# A nanobody against a diguanylate cyclase

The starting design is a nanobody modelled on a diguanylate cyclase from a Gemmatimonadota bacterium. All structures and binding effects here are computed rather than measured, and may be mistaken.

Target sequence: MDLTDSLLKRVLTDNETGLCNRNGFRLEVERTFERAQRYGFPVSIVTFRCDGGGSEALVQLARRFATAVRSSDCLARTGSCELRLLLTHEDAERTDLVVNRLGQLCRDFDELCPDGLRIESTVQDEPEREEFRRLLDDL

Starting nanobody: EVQLVESGGGVVQPGGSLRLSCVASRITYLIFEMAWYRQTPGNQRDWLATIYFLGSARYADSVKGRFTVSRDNAKNTVYLQMNSLRPEDTALYYCRDEDSGYWGQGTLVTVSS

The two are predicted to dock like this:
Amino acid sequence: MDLTDSLLKRVLTDNETGLCNRNGFRLEVERTFERAQRYGFPVSIVTFRCDGGGSEALVQLARRFATAVRSSDCLARTGSCELRLLLTHEDAERTDLVVNRLGQLCRDFDELCPDGLRIESTVQDEPEREEFRRLLDDL
Amino acid sequence: EVQLVESGGGVVQPGGSLRLSCVASRITYLIFEMAWYRQTPGNQRDWLATIYFLGSARYADSVKGRFTVSRDNAKNTVYLQMNSLRPEDTALYYCRDEDSGYWGQGTLVTVSS
Repeated sequence: MDLTDSLLKRVLTDNETGLCNRNGFRLEVERTFERAQRYGFPVSIVTFRCDGGGSEALVQLARRFATAVRSSDCLARTGSCELRLLLTHEDAERTDLVVNRLGQLCRDFDELCPDGLRIESTVQDEPEREEFRRLLDDL
Repeated sequence: EVQLVESGGGVVQPGGSLRLSCVASRITYLIFEMAWYRQTPGNQRDWLATIYFLGSARYADSVKGRFTVSRDNAKNTVYLQMNSLRPEDTALYYCRDEDSGYWGQGTLVTVSS
């Protein structure tokens, strides 16, 4: 790993969890959507919000989820109570199976996130430029 | 601990429709994989359909095209819409949280003329 890659990794990584931070996630989404438009594959973004648990709860979720994602996926901490997951080549059904697998890791969600764990997803089978731009603005 | 409660069973004529509901007792309890089963006396519980958290569903061949599973995560509720009912659909219907293994107590569906 050269020095430039090492510095970029530090700027793009959340220190508490070791995951991508918001900036790193946004960069990966931009790269991925450009490739998805070029090569024609689906892209999914799953957002997890852990309410009431604080930073410690989110770090626990991050550690557990990291055991179940692939190196090609981007799991990121995009906010104090928020994790996001970028999946490539995953349609809606396969994204749902990933969410199910992550849920199996944390059967104590209602204790870990006492005000609730909210899960939302966006699946783009044929990403359009305007919808993609709106998604990036929300990141 | 969470309890699952089925409702919506009853008596209906052949060709009729019913909608069953399954609700978890705590709103913050997430059901990632819920399935519907049915049972007649003396037999094993038969799998009918499964629904995942984001709405993807799978069906047993015996009910494809007639039954539809759906969910409302805001209400922590899973539904089974049963159309074109036949006398052989008469059974006790259960929901099951496939991750925890918890069963509901069942709701009776009777299809008779």

Numbering runs sequentially along each chain, without an antibody scheme. Mutations are always in the binder.

The binder's CDR2 loop gathers around target D96, a helix residue, hydrogen-bonding to it through the backbone of positions 53 to 56. In CDR1, L30 and F32 cover a hydrophobic patch that includes target F109, L117 and I119, while binder R26 forms a salt bridge with target D110. In CDR3, D99 hydrogen-bonds to target Q104 and R107.

Each trial modifies the best design so far, the incumbent, and is compared with it.

## CDR3 and the neighbouring loops

Should we expect E33->A/S100->R to boost binding? Yes, a boost is predicted, and this becomes the incumbent. Binder S100 only grazes target R107, whereas the longer arginine hydrogen-bonds to its backbone. Binder position 33 makes little contact either way. Target D110 also trades its salt bridge with binder R26 for a hydrogen bond with T28. Either mutation could be responsible for the gain.

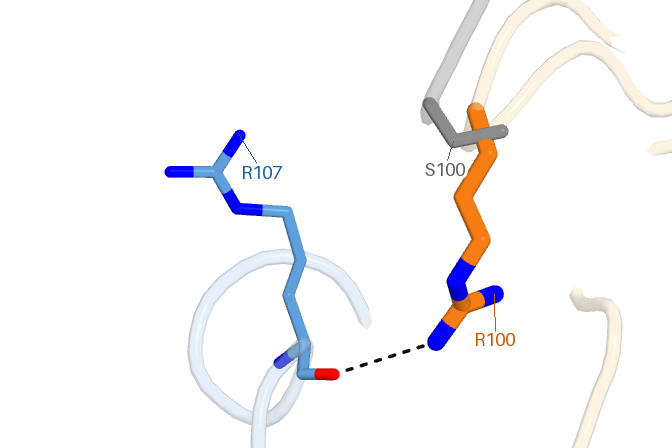
S100->R beside target R107, with the old side chain gray, the new one orange and the target blue. Throughout, dashed lines are the polar contacts of just the one model drawn; the text follows the consensus of the predictions, so the two can differ.

Assume T28->V/L30->F/Y52->R/R100->Y is introduced. Is binding predicted to drop? Yes, sharply, and no reliable pose emerges. In the incumbent, binder T28 and R100 hydrogen-bond to target D110 and R107, binder L30 touches target L117 and I119, and binder Y52 lies against target D96, L97 and N100. With all three loops altered, the cause is unclear.

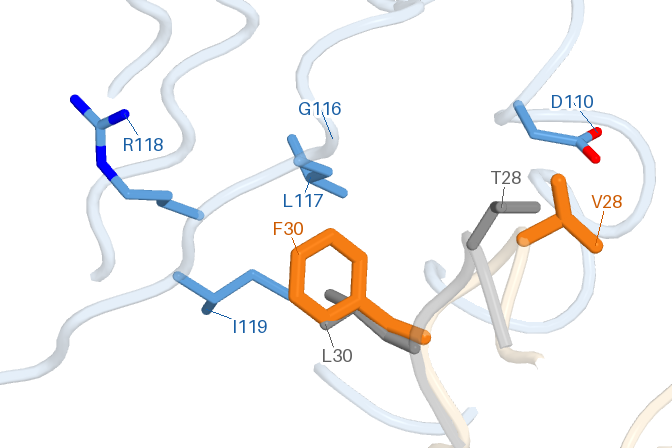
L30->F and T28->V overlaid on the incumbent's pose, near target D110, L117 and I119.

Up, down or flat: predicted binding after L54->N/R58->H? Far down, with no dependable pose. Binder L54 rests on target D96 and V99, while binder R58 hardly reaches the target. Making the leucine polar is the likelier cause, though it is not tested alone.

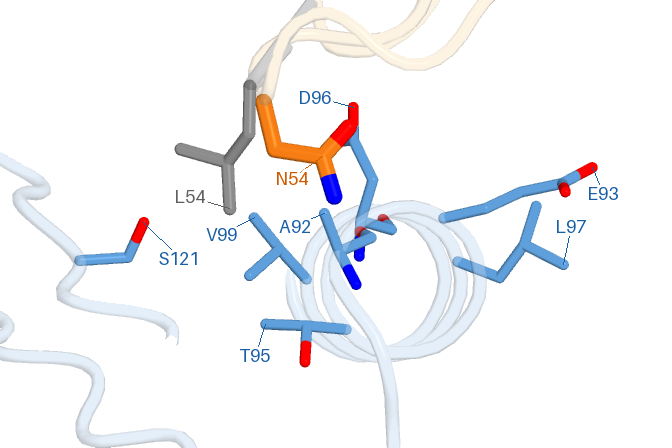
L54->N overlaid on the incumbent's pose, near target D96 and V99.

Should we expect D99->N/R100->T to strengthen binding? Yes, a gain is predicted, and both mutations carry forward. Binder N99 keeps the hydrogen bond to target Q104, packs against it and adds a bond to target N100, plausibly because an amide can donate hydrogen bonds as well as accept them. Binder T100 gives up the bond to target R107, and the salt bridge from binder R26 returns.

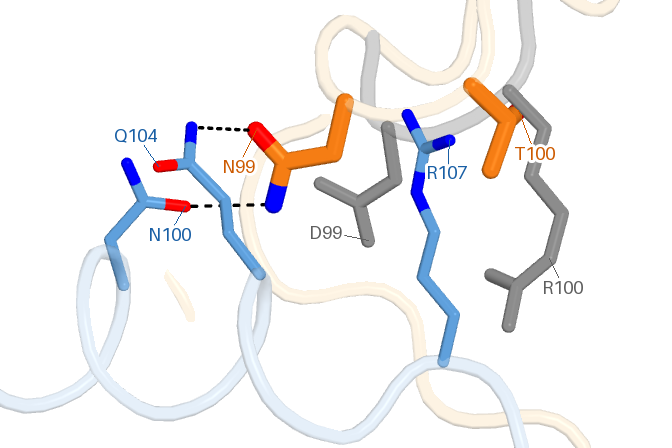
D99->N/R100->T beside target N100, Q104 and R107.

## CDR1 and the hydrophobic patch

Suppose F32->D/N99->F is introduced. Is binding predicted to fall? Yes, steeply, and the pose becomes uncertain. Aspartate puts a charge where binder F32 covers target V99, F109 and I119, and phenylalanine cannot make the side-chain hydrogen bonds of binder N99. Both look like chemical mismatches.

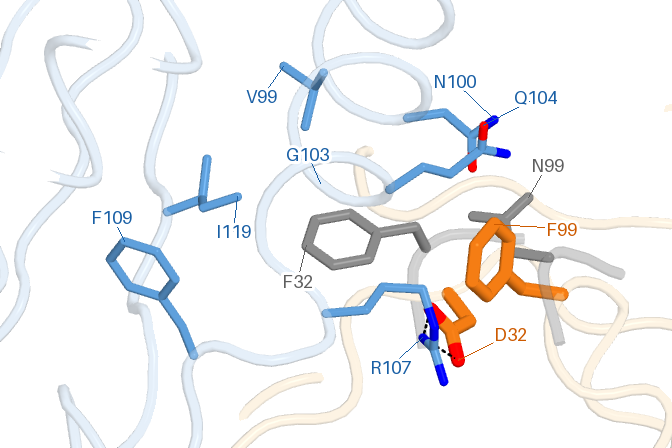
F32->D/N99->F with target V99, N100, Q104, F109 and I119.

Up, down or flat: modelled binding after T28->K/F32->G/Y52->W/F53->Y? Up, giving a new incumbent with a shifted pose. Binder T28 touches target G116, whereas its replacement lies against target D110 and hydrogen-bonds to it and to the P114 backbone. Glycine gives up the broad packing of binder F32. Binder W52 keeps its predecessor's partners, and Y53 adds contact with target V99.

Unmutated binder Y29 gains contacts with target C113 and G116, while binder R26, L30 and L54 each lose one. Removing the bulky ring at 32 may let CDR1 settle differently, but the four mutations share the credit.

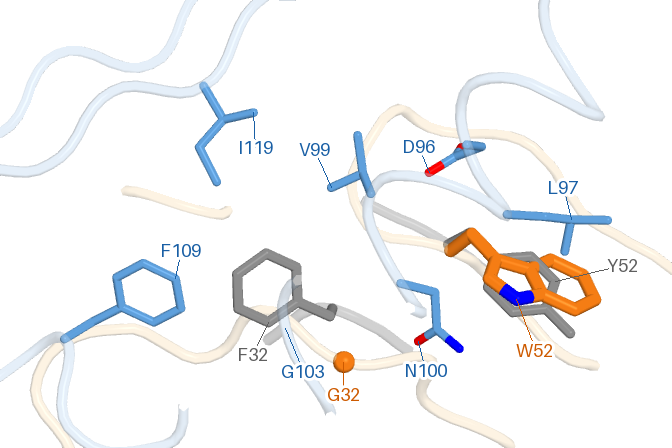
Y52->W and F32->G with target D96, L97, N100 and F109.

Should we expect Y29->F/G32->Y/A33->S/R58->E to boost binding? No, expect a large decline. Lacking the hydroxyl, binder F29 loses the hydrogen bonds to the backbone of target C113, G116 and L117. Binder E58 turns a salt bridge with target E93 into a meeting of like charges. Binder Y32 makes only glancing contact, and S33 keeps the backbone bond to target N100.

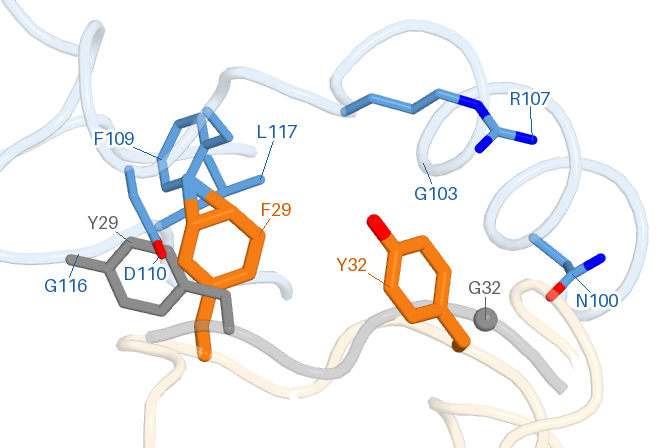
Y29->F and G32->Y with target N100, F109, G116 and L117.

Assume Y29->H/Y53->R is introduced. Is binding predicted to drop? Yes. Binder H29 still hydrogen-bonds to the backbone of target C113 but no longer to G116 or L117, perhaps because it is shorter. Binder R53 retains the tyrosine's contacts, and target I119 loses binder I31 as a partner while gaining L54.

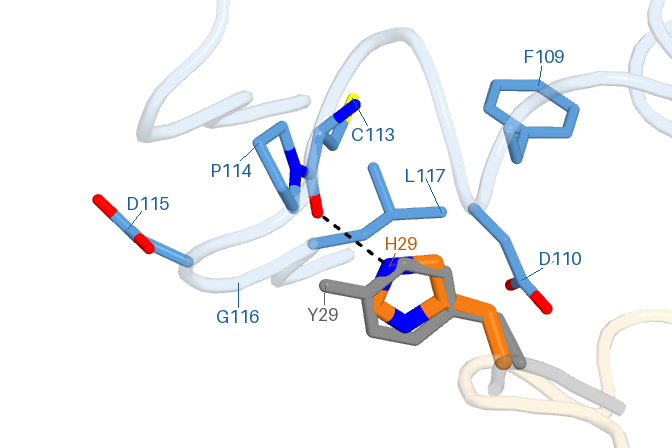
Y29->H beside target F109, C113, G116 and L117.

Up, down or flat: predicted binding after I31->E/N99->R? Far down, without a trustworthy pose. Binder I31 sits against target F109, L117 and I119, where a charge is probably costly to bury. Arginine may also be too long to reproduce the fit of binder N99 against target Q104.

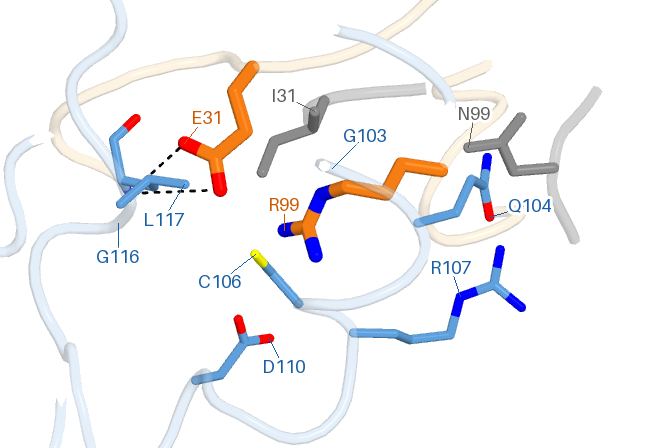
I31->E/N99->R with target Q104, R107 and L117.

Should we expect K28->T/W52->Y to improve binding? No, expect a steep decline, although both restore starting residues. Binder position 28 moves from target D110 and P114 to C106, R107 and F109. Binder Y29 loses target C113, while binder R26 regains its salt bridge and Y52 keeps the tryptophan's partners. A displaced CDR1 may explain the loss.

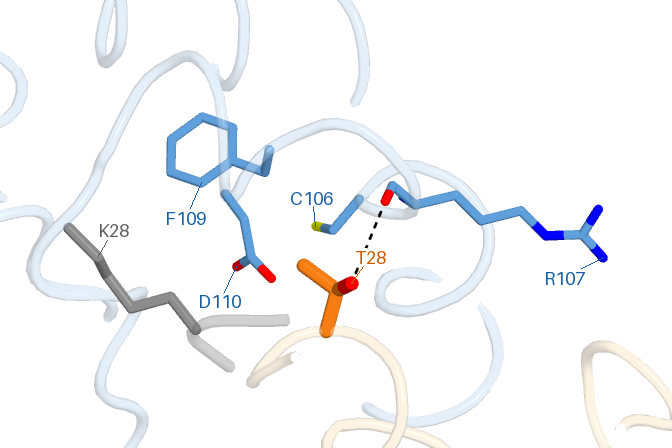
K28->T near target C106, R107, F109 and D110, with the incumbent overlaid on the new pose.

## CDR2 and its surroundings

Suppose Y29->I/L54->S is introduced. Is binding predicted to weaken? Yes, greatly, and the binder cannot be placed reliably. Isoleucine lacks the ring and hydroxyl that binder Y29 sets against the target loop around C113. Serine offers little of the nonpolar surface that binder L54 presents to target V99.

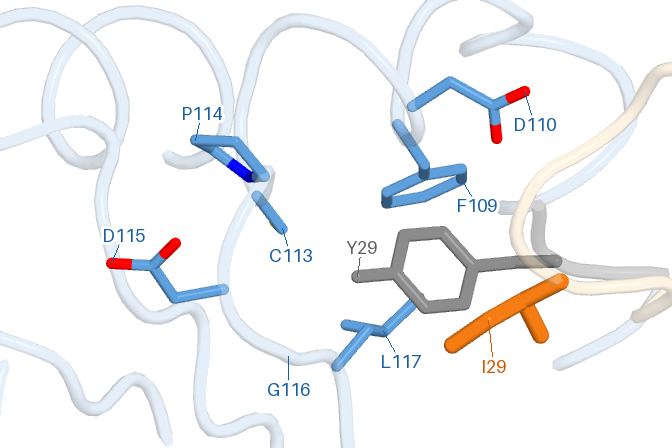
Y29->I overlaid on the incumbent's pose, near target F109, C113 and L117.

Up, down or flat: computed binding after Y53->F/N99->D? Far down. Binder F53 keeps the same contacts with target D96, V99 and I119. Binder D99 still touches target Q104 but loses the hydrogen bond. This fits a preference for the amide, though so small a contact change does not explain so large a fall.

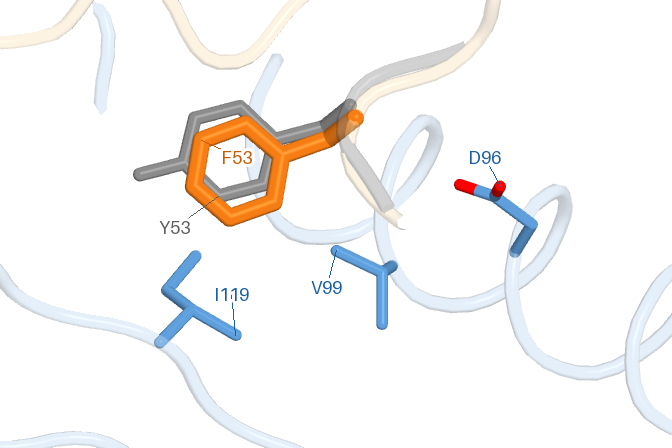
Y53->F beside target D96, V99 and I119.

Should we expect K28->E/L54->A/G55->K/S56->T to boost binding? No, expect a large loss, with no clear pose. Binder positions 54 to 56 all hydrogen-bond to target D96 through their backbone, and replacing the flexible glycine and both neighbours may distort that turn. Binder E28 would also bring negative charge toward target D110.

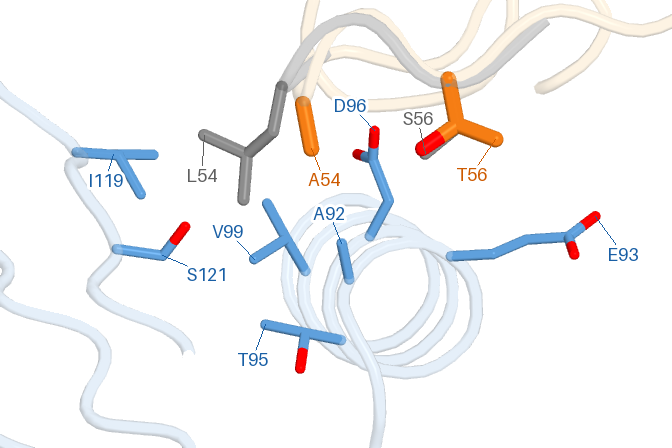
L54->A and S56->T overlaid on the incumbent's pose, near target E93, D96 and V99.

Assume L54->N/R58->P is introduced. Is binding predicted to drop? Yes, heavily, leaving the pose unresolved. Asparagine again puts a polar group where leucine meets target V99. Proline cannot form the salt bridge to target E93 and may strain the binder's backbone.

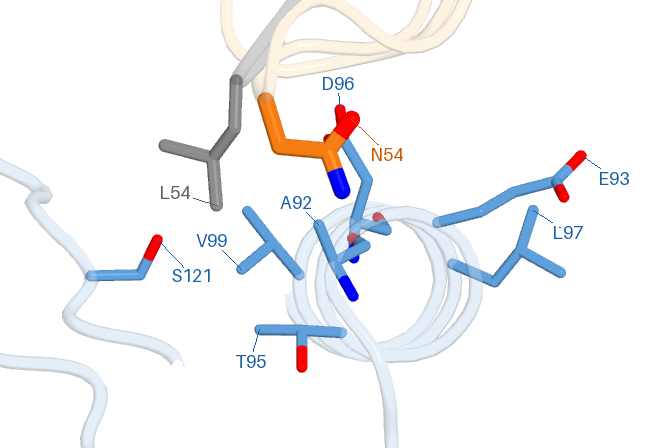
L54->N overlaid on the incumbent's pose, near target E93, D96 and V99.

## Across the helix, loop and strand

Up, down or flat: predicted binding after K28->Y/I31->K/G32->Q/W52->N? Far down, with no convincing placement. Binder K31 would bring charge to the hydrophobic patch, and N52 lacks the broad ring that covers target L97 and N100. The binder also loses the lysine bonded to target P114 and adds bulk at its own position 32, so blame cannot be assigned.

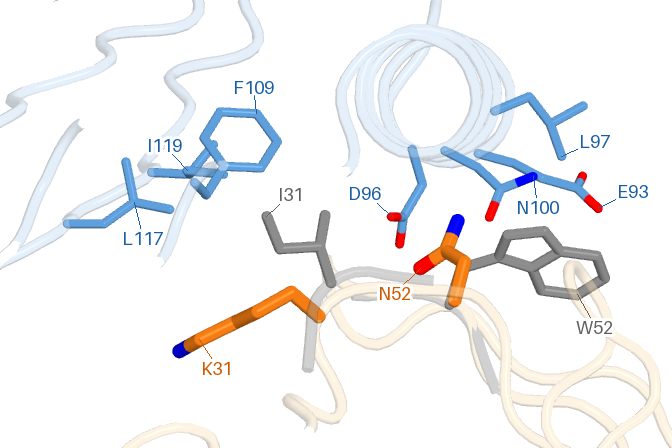
I31->K and W52->N overlaid on the incumbent's pose, near target L97, N100, F109 and I119.

Should we expect L54->D/S56->Y to strengthen binding? No, expect a sharp decline and an uncertain pose. Binder D54 would sit beside the like-charged target D96. Tyrosine probably crowds the spot where the small binder S56 hydrogen-bonds to that same residue.

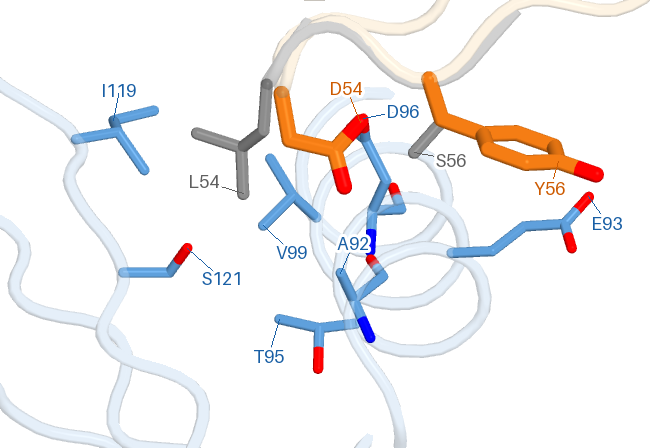
L54->D/S56->Y overlaid on the incumbent's pose, near target E93, D96 and V99.

Suppose I27->K/N99->Q is introduced. Is binding predicted to fall? Yes. Binder position 27 only brushes the target either way. Binder Q99, one carbon longer than asparagine, moves its hydrogen bond from target Q104 to the G103 backbone. Binder Y29 also loses target C113, suggesting that the disturbance spreads.

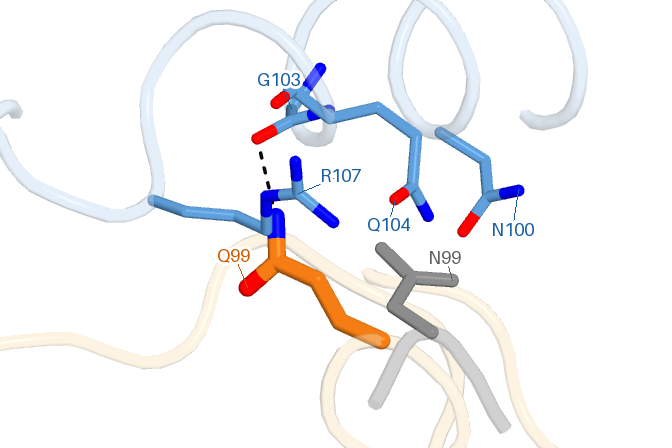
N99->Q beside target N100, G103, Q104 and R107.

Up, down or flat: modelled binding after I31->T/L54->F? Down. Binder F54 extends its packing to target I119, E120 and S121. However, binder T31 loses target L117 and I119, and binder Y53 loses target V99. The added contacts apparently do not repay those losses.

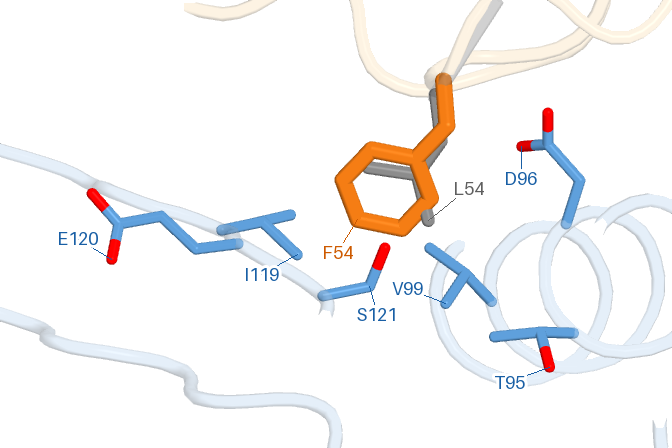
L54->F beside target D96, V99, I119, E120 and S121.

## What this target wants

The best design is the incumbent from the sixth trial, predicted to bind far better than the start and modelled with a confident interface. It carries T28->K/F32->G/E33->A/Y52->W/F53->Y/D99->N/S100->T.

Final nanobody: EVQLVESGGGVVQPGGSLRLSCVASRIKYLIGAMAWYRQTPGNQRDWLATIWYLGSARYADSVKGRFTVSRDNAKNTVYLQMNSLRPEDTALYYCRDENTGYWGQGTLVTVSS

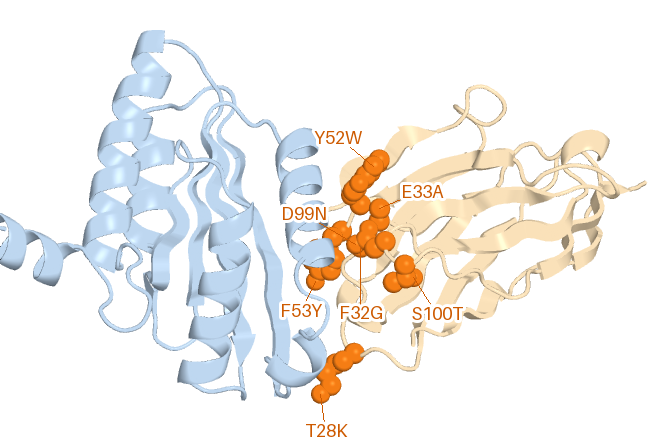
The final complex, with the target pale blue, the binder pale orange and side chains that differ from the start as orange spheres.

Every trial combines mutations, so preferences at single positions are inferences. In CDR1, the predictions favor lysine at 28 beside target D110, tyrosine at 29 to hydrogen-bond with the target's backbone, and hydrophobic isoleucine at 31 against target F109, L117 and I119. Small residues at binder 32 and 33 accompany this pose.

In CDR2, they favor aromatic rings at 52 and 53, then leucine, glycine and serine at 54 to 56, with the backbone cradling target D96. Arginine at binder 58 complements target E93. In CDR3, they favor asparagine at 99 against target Q104.

They disfavor charge on the hydrophobic patch, small or polar replacements for binder L54, bulk at binder 55 and 56, and acidic side chains facing target E93, D96 or D110.